Redesigning a minibinder against HypA

The target was the bacterial hydrogenase maturation factor HypA.

Target sequence: MHEMSLVQGLLAQLNELAREHGKEKVISVSMEIGPLSGVVIDSFQFGFDILAKDDALTREAKLIIESPPAIYRCFGCGREVEALQRPERCSECSETLFSPQGGDGLILRQVEME

Starting binder: KKIKRSIFFIDNGVIFEIEYDEEDPDEVEIRVGDRIYRLRLKSDDVYIFFSKNSIIIIFNNTIFIINLLQ

Backbone model:
Amino acid sequence: MHEMSLVQGLLAQLNELAREHGKEKVISVSMEIGPLSGVVIDSFQFGFDILAKDDALTREAKLIIESPPAIYRCFGCGREVEALQRPERCSECSETLFSPQGGDGLILRQVEME
Amino acid sequence: KKIKRSIFFIDNGVIFEIEYDEEDPDEVEIRVGDRIYRLRLKSDDVYIFFSKNSIIIIFNNTIFIINLLQ
Repeated sequence: MHEMSLVQGLLAQLNELAREHGKEKVISVSMEIGPLSGVVIDSFQFGFDILAKDDALTREAKLIIESPPAIYRCFGCGREVEALQRPERCSECSETLFSPQGGDGLILRQVEME
Repeated sequence: KKIKRSIFFIDNGVIFEIEYDEEDPDEVEIRVGDRIYRLRLKSDDVYIFFSKNSIIIIFNNTIFIINLLQ
């Protein structure tokens, strides 16, 4: 399970952070999961809900996921467009080819601990 | 007994810790790597901005800039 392995990596990262800073409880975790990441957000959330409960550090943690639009650059004119899906056609030059700029990330943004 | 709460911000692999006591939230400690900054903030508004090489804190018309070491 791809998402379960990603959650295990997140939990390992949270445990390392807590150990290095003398913390004992994760309150919240904020993630950015890009629309081009290949990660199914519901599966990631489900895996977190299951795996986090096995560890006192993360048992009560709230996972917050944001999925901002990707940025697509038009091959014709270089205009950048924010979109959840690749645009069919450029509004400026009618080009149909776009290059994504990022949007493929699984990024830990913020963690609240005590 | 006091409980210190921390908010960790992660930006481009750099971890910023803002630590405070819930019973005295006007005193905060910002940790970045081996550097520690202690600030006494008494304001309705505190804004924290992260850039590639700096943390910018805006507090009561005062701007604090913490230069980060790579």

Every binding outcome here comes from scoring the interface of a predicted structure, so both structures and outcomes are computed, not measured.

The first step made two replacements in the binder, D11E and I63T, and computed binding stayed about the same. On the binder's first strand, D11 had only grazed target R109, whereas the longer glutamate formed a salt bridge with it, to no evident benefit. Position 63 had no lasting contact with HypA. The starting design remained the current lead.

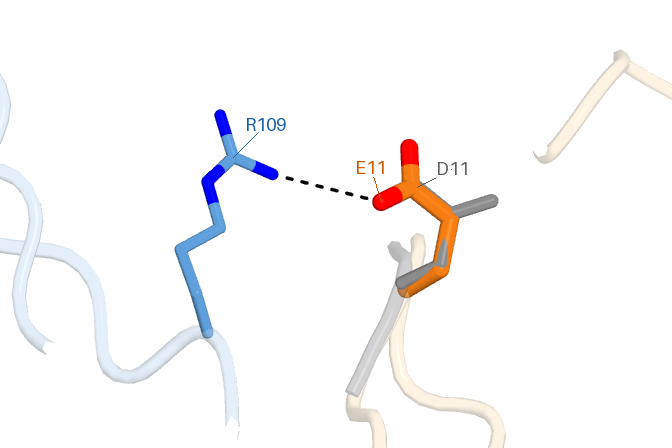
D11E beside target R109, with the old side chain in gray, the new one in orange and the target in blue. In every panel, a dashed line is a polar contact in that particular model; only those that persist from model to model count as bonds in the text.

Step two combined E19I, I48V and N67E, and came out level in the prediction. Isoleucine removed the second strand's salt bridge from E19 to target K23, while positions 48 and 67 stayed off the interface. Target E112 lost its contacts with binder R5 but gained others with I7 and Y20, which may have compensated. Nothing was kept.

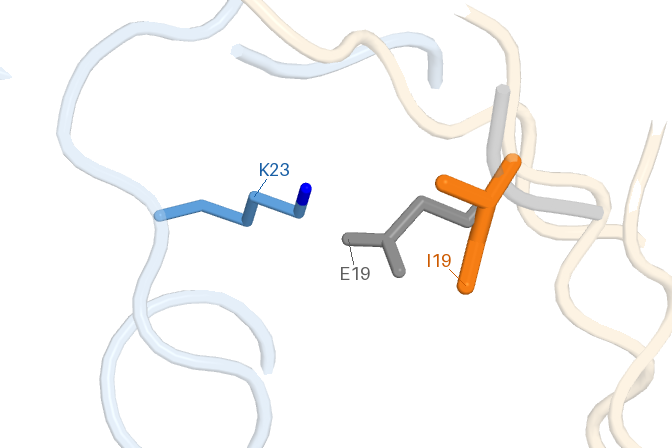
E19I beside target K23.

Step three, K4I with S43A and F59S, was predicted to bind better. The backbone of binder K4 had hydrogen-bonded to target K23, while I4 only brushed K23, M113 and E114. Neither of the other positions engaged HypA. Elsewhere, binder D11 gained a salt bridge to target R109, and binder E22 no longer sat near the like-charged target E114. Better charge pairing may explain the gain, though no single replacement can be credited. This became the current lead.

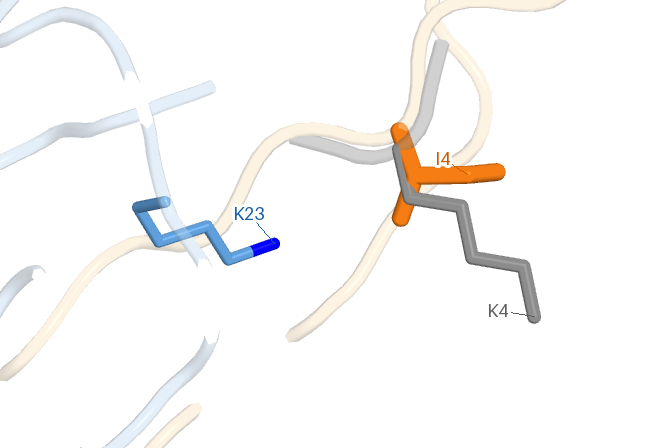
K4I beside target K23.

With I10F, D11W and E17T in step four, computed binding hardly moved. Binder I10 had rested against target L108, and the larger phenylalanine reached R109, Q110 and V111 as well. However, W11 gave up the salt bridge to target R109, and T17 lost the hydrogen bond to target H21. Extra packing perhaps offset the missing polar contacts, and the current lead stayed.

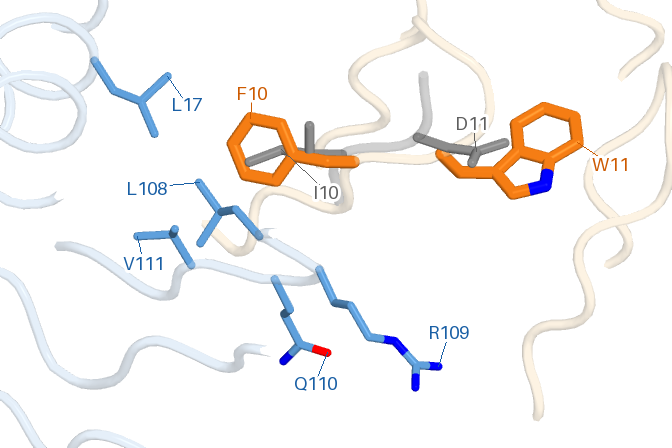
I10F and D11W with target L17 and L108 through V111.

Step five tried S6E, I10M and D11N, and computed binding went down. Binder position 6 traded a hydrogen bond to target K23 for a salt bridge, and M10 added packing against target R109. Both kept their backbone hydrogen bonds, but neutral N11 lost the salt bridge to R109. Since step four had tolerated that loss, it is unlikely to be the whole explanation. The variant was dropped.

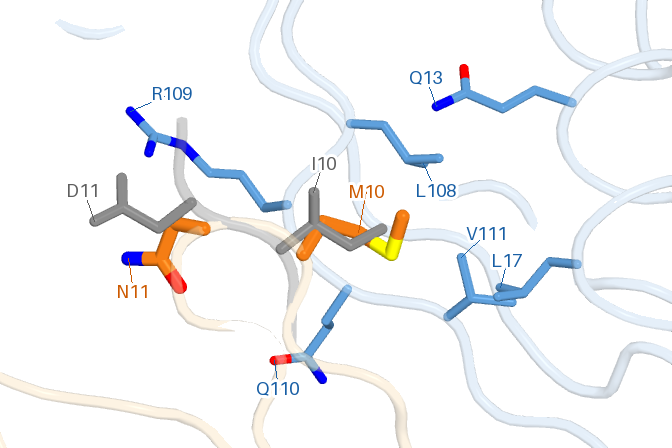
I10M and D11N with target Q13, L17 and L108 through V111.

In step six, R5V and E19D came out far behind in the prediction. Binder R5 had lain against target I27 and paired with E114, while binder E19 paired with target K23. Valine has neither arginine's reach nor its charge, and aspartate is shorter than glutamate, so both pairings may have suffered. The variant could not be placed reliably on HypA and was discarded.

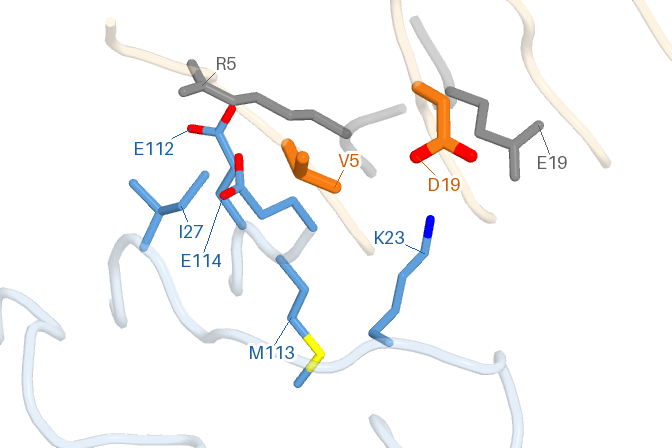
R5V and E19D overlaid on the earlier pose, near target K23, I27 and E114.

Step seven brought together S6E, I10F and E19L, and was predicted to bind far worse. No dependable arrangement emerged, leaving only the old contacts to reason from. Binder S6 and E19 had both held target K23, so changing them together may have disrupted that polar site. I10F had already appeared in a neutral variant. The current lead was unchanged.

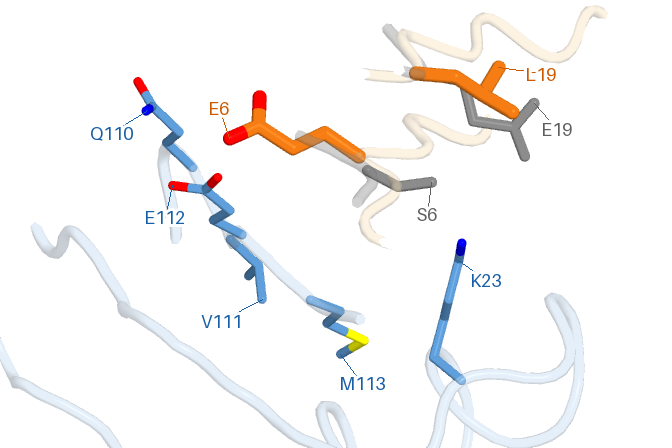
S6E and E19L overlaid on the earlier pose, near target K23 and Q110 through M113.

R5Y and I7W, in step eight, were predicted to destabilize the complex severely. Binder R5 had reached target I27 and E114, and binder I7 had sat against target Q110 and E112. Two bulky aromatics, with the loss of a positive charge, plausibly suited this acidic stretch poorly, but the model was too uncertain to show new contacts. Neither was kept.

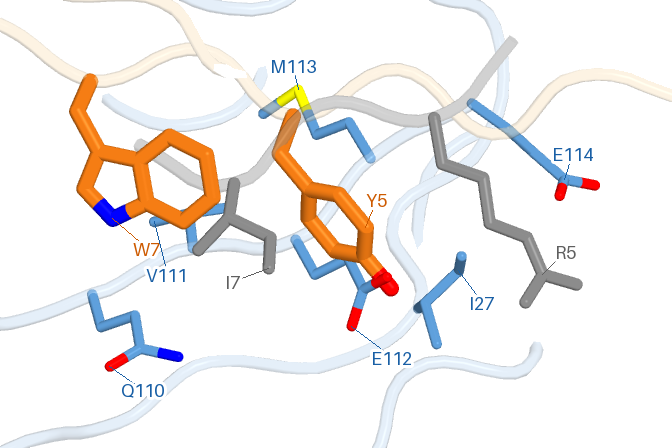
R5Y and I7W overlaid on the earlier pose, near target I27 and Q110 through E114.

Step nine made I15V and I48V, and computed binding went up. On the binder's second strand, position 15 lost a faint contact with target L17, while V48 on the fifth strand just reached target Q110. Binder R5 also gained packing against target E114. These small shifts do not really explain the improvement. Both valines passed into the current lead.

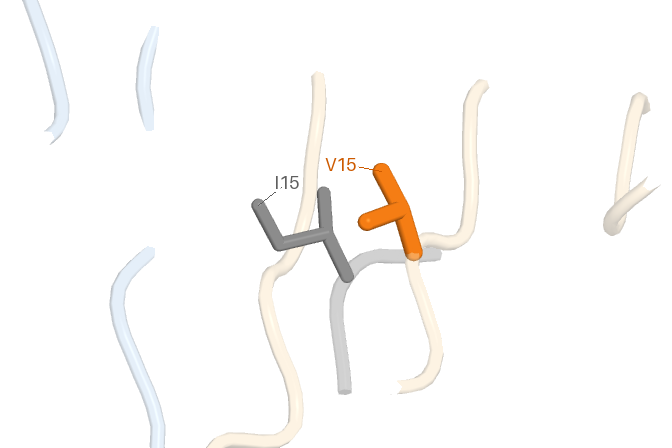
I15V with the old binder overlaid on the new pose and no target residue close enough to draw.

Step ten tried S6E, F9Q and I10F, and computed binding fell sharply. Binder F9 had leaned on target Q110, while S6 and I10 made backbone hydrogen bonds to target M113 and R109. Altering three side chains along this strand may have upset its pairing with HypA, although there was no trustworthy complex to inspect. The replacements were set aside.

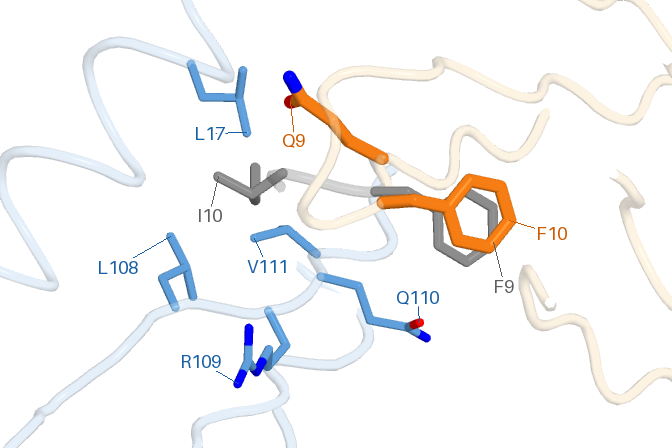
I10F and F9Q overlaid on the earlier pose, near target L17 and L108 through V111.

In step eleven, I7R and E22V came out ahead in the prediction. Where binder I7 had simply packed against target Q110 and E112, arginine hydrogen-bonded to Q110 and still lay against E112. The loop residue V22 lightly touched target E114. Salt bridges also appeared from binder R5 to target E114 and from binder E19 to target K23, along with a hydrogen bond from binder Y20 to target E112, though some packing on target R109 was lost. Both replacements made the binder more positive near an acidic patch, which may have helped. This became the current lead.

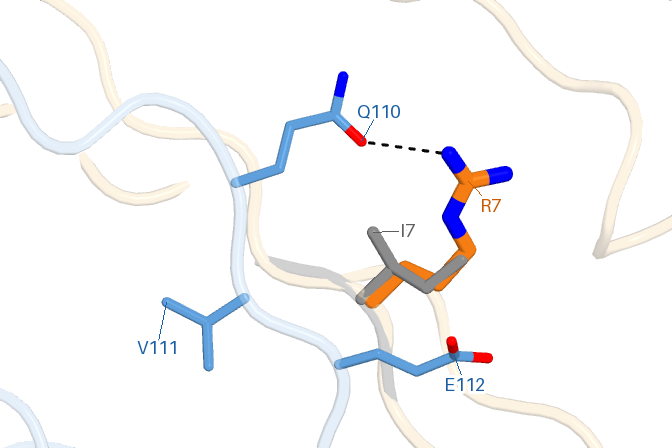
I7R with target Q110, V111 and E112.

Step twelve, K42N and S59A, made no clear difference to computed binding. Neither position, one in a loop and one on the sixth strand, held a consistent contact with HypA before or after. They were not carried forward.

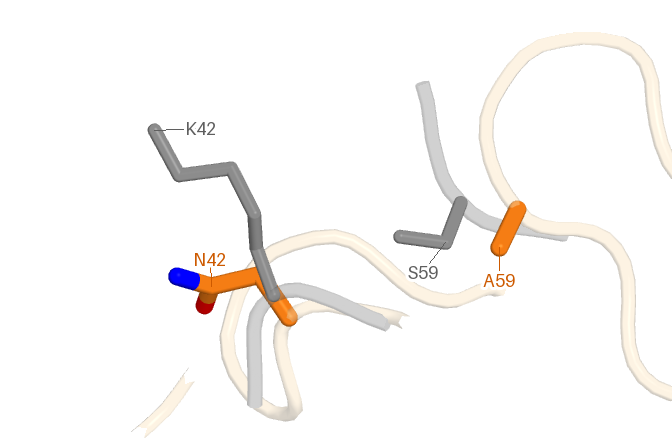
K42N and S59A, with no target residue close enough to draw.

Step thirteen paired the reversal R7I with L41A, and the prediction was about even. Isoleucine exchanged the hydrogen bond to target Q110 for packing, and loop position 41 stayed out of contact. Salt bridges from binder R5 to target E112 and from binder E19 to target K23 also disappeared. The current lead stayed, but the tie cautions against crediting R7 alone for step eleven.

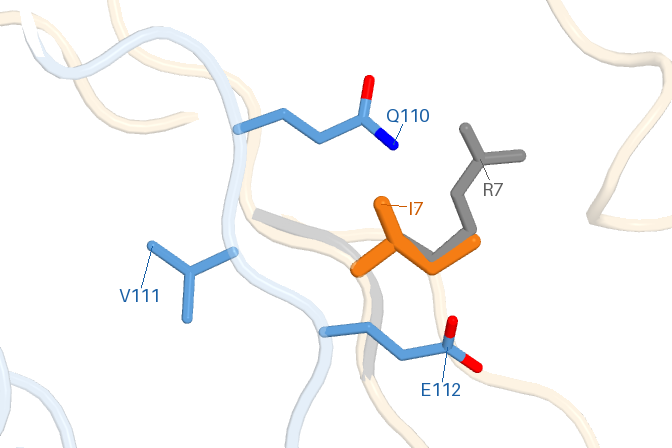
R7I with target Q110, V111 and E112.

When step fourteen combined R7I with D11E, the design was predicted to bind worse. Binder E11 preserved the salt bridge to target R109, but I7 now touched only target Q110, and binder Y20 lost its hydrogen bond to target E112. As each replacement had been tolerated in other company, the looser hold on E112 is a possible cause. Neither was retained.

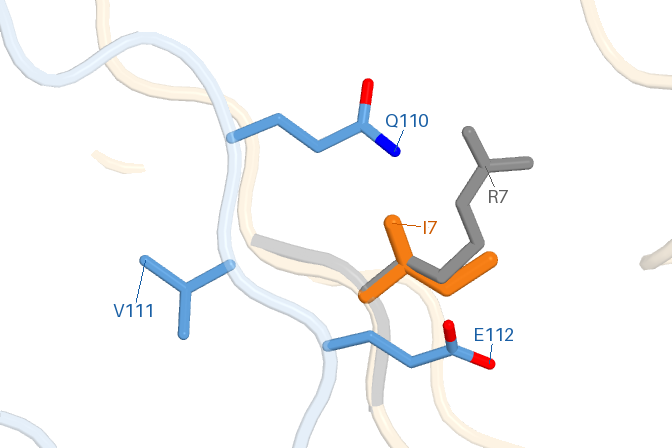
R7I beside target Q110 through E112.

Step fifteen, D11E with N12E, left computed binding essentially unchanged. Binder position 11 again paired with target R109, suggesting that either acid can serve, and E12 in the adjoining loop found no partner. Binder R7 and Y20 lost contacts with target E112 here too, so such losses cannot fully explain step fourteen. The current lead stood.

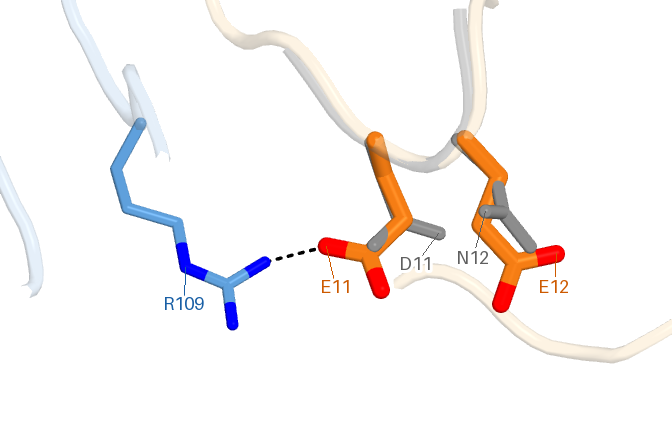
D11E and N12E near target R109.

D11E, F16L and I30V put step sixteen far behind in the prediction. The variant had no reliable placement on HypA and was dropped. Glutamate at position 11 had previously kept the bridge to target R109, which casts suspicion on binder F16 and I30, on the second and third strands. Neither had steadily touched the target, so shrinking them may have disturbed the binder's own packing.

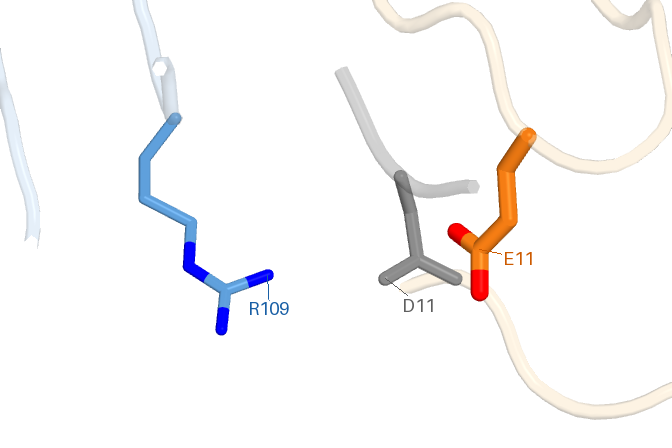
D11E overlaid on the earlier pose, beside target R109.

Step seventeen made I4V and Y20F, and computed binding dropped steeply. Binder I4 had only skimmed the target, whereas Y20 had hydrogen-bonded to target E112. Phenylalanine lacks tyrosine's hydroxyl, but that bond had vanished harmlessly in step fifteen. With no credible new pose, the size of the drop remained unexplained, and the pair was discarded.

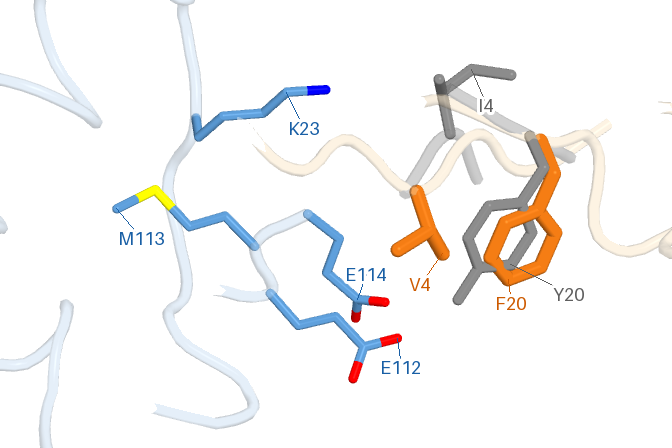
I4V and Y20F overlaid on the earlier pose, near target K23 and E112 through E114.

In step eighteen, F16L and I18V were predicted to destabilize the complex greatly. Neither second-strand residue had been in regular contact with HypA, yet the variant could not be positioned with confidence. Smaller side chains may have weakened the support behind the binding strand. Neither was adopted.

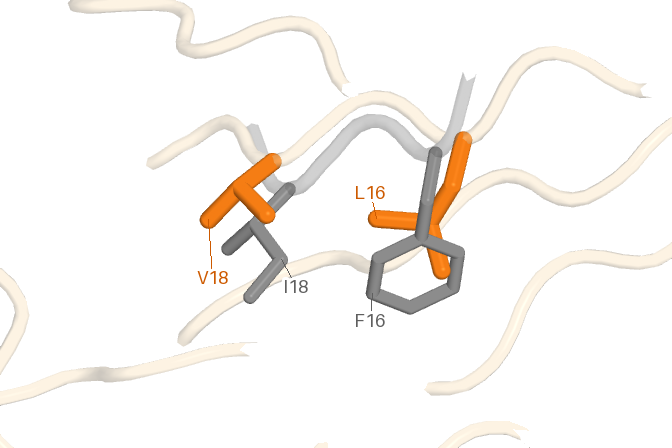
F16L and I18V overlaid on the earlier pose, with no target residue close enough to draw.

The best design overall came from step eleven and carried K4I, I7R, I15V, E22V, S43A, I48V and F59S. It was predicted to bind far better than the start, with moderate confidence in the modelled interface.

Final binder: KKIIRSRFFIDNGVVFEIEYDVEDPDEVEIRVGDRIYRLRLKADDVYVFFSKNSIIIISNNTIFIINLLQ

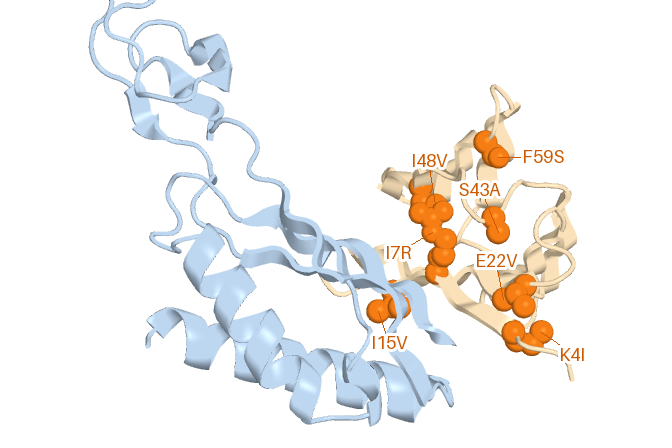
The whole final complex, with the target in pale blue, the binder in pale orange and side chains that differ from the start as orange spheres.

The predictions favor a binder whose first strand pairs with HypA's last, through backbone hydrogen bonds from S6, F8 and I10 to target M113, V111 and R109. Hydrophobic side chains accompany that pairing: aromatic F8 against target L17, H21, V111 and M113, F9 against target Q110, and I10 against target L108. Around them, the favored pattern is complementary charge and hydrogen bonding. Binder arginines at 5 and 7 and tyrosine at 20 face the target's Q110, E112 and E114, while binder acids at 11, 17 and 19 meet target R109, H21 and K23, though each of those acids was lost in a variant that tied.

The predictions argue against giving up binder R5, putting glutamate at position 6, or shrinking F16 and other hydrophobic residues that may support the fold. Each of these warnings comes from replacements made in combination, but every variant that changed R5, S6 or F16 was predicted to bind worse.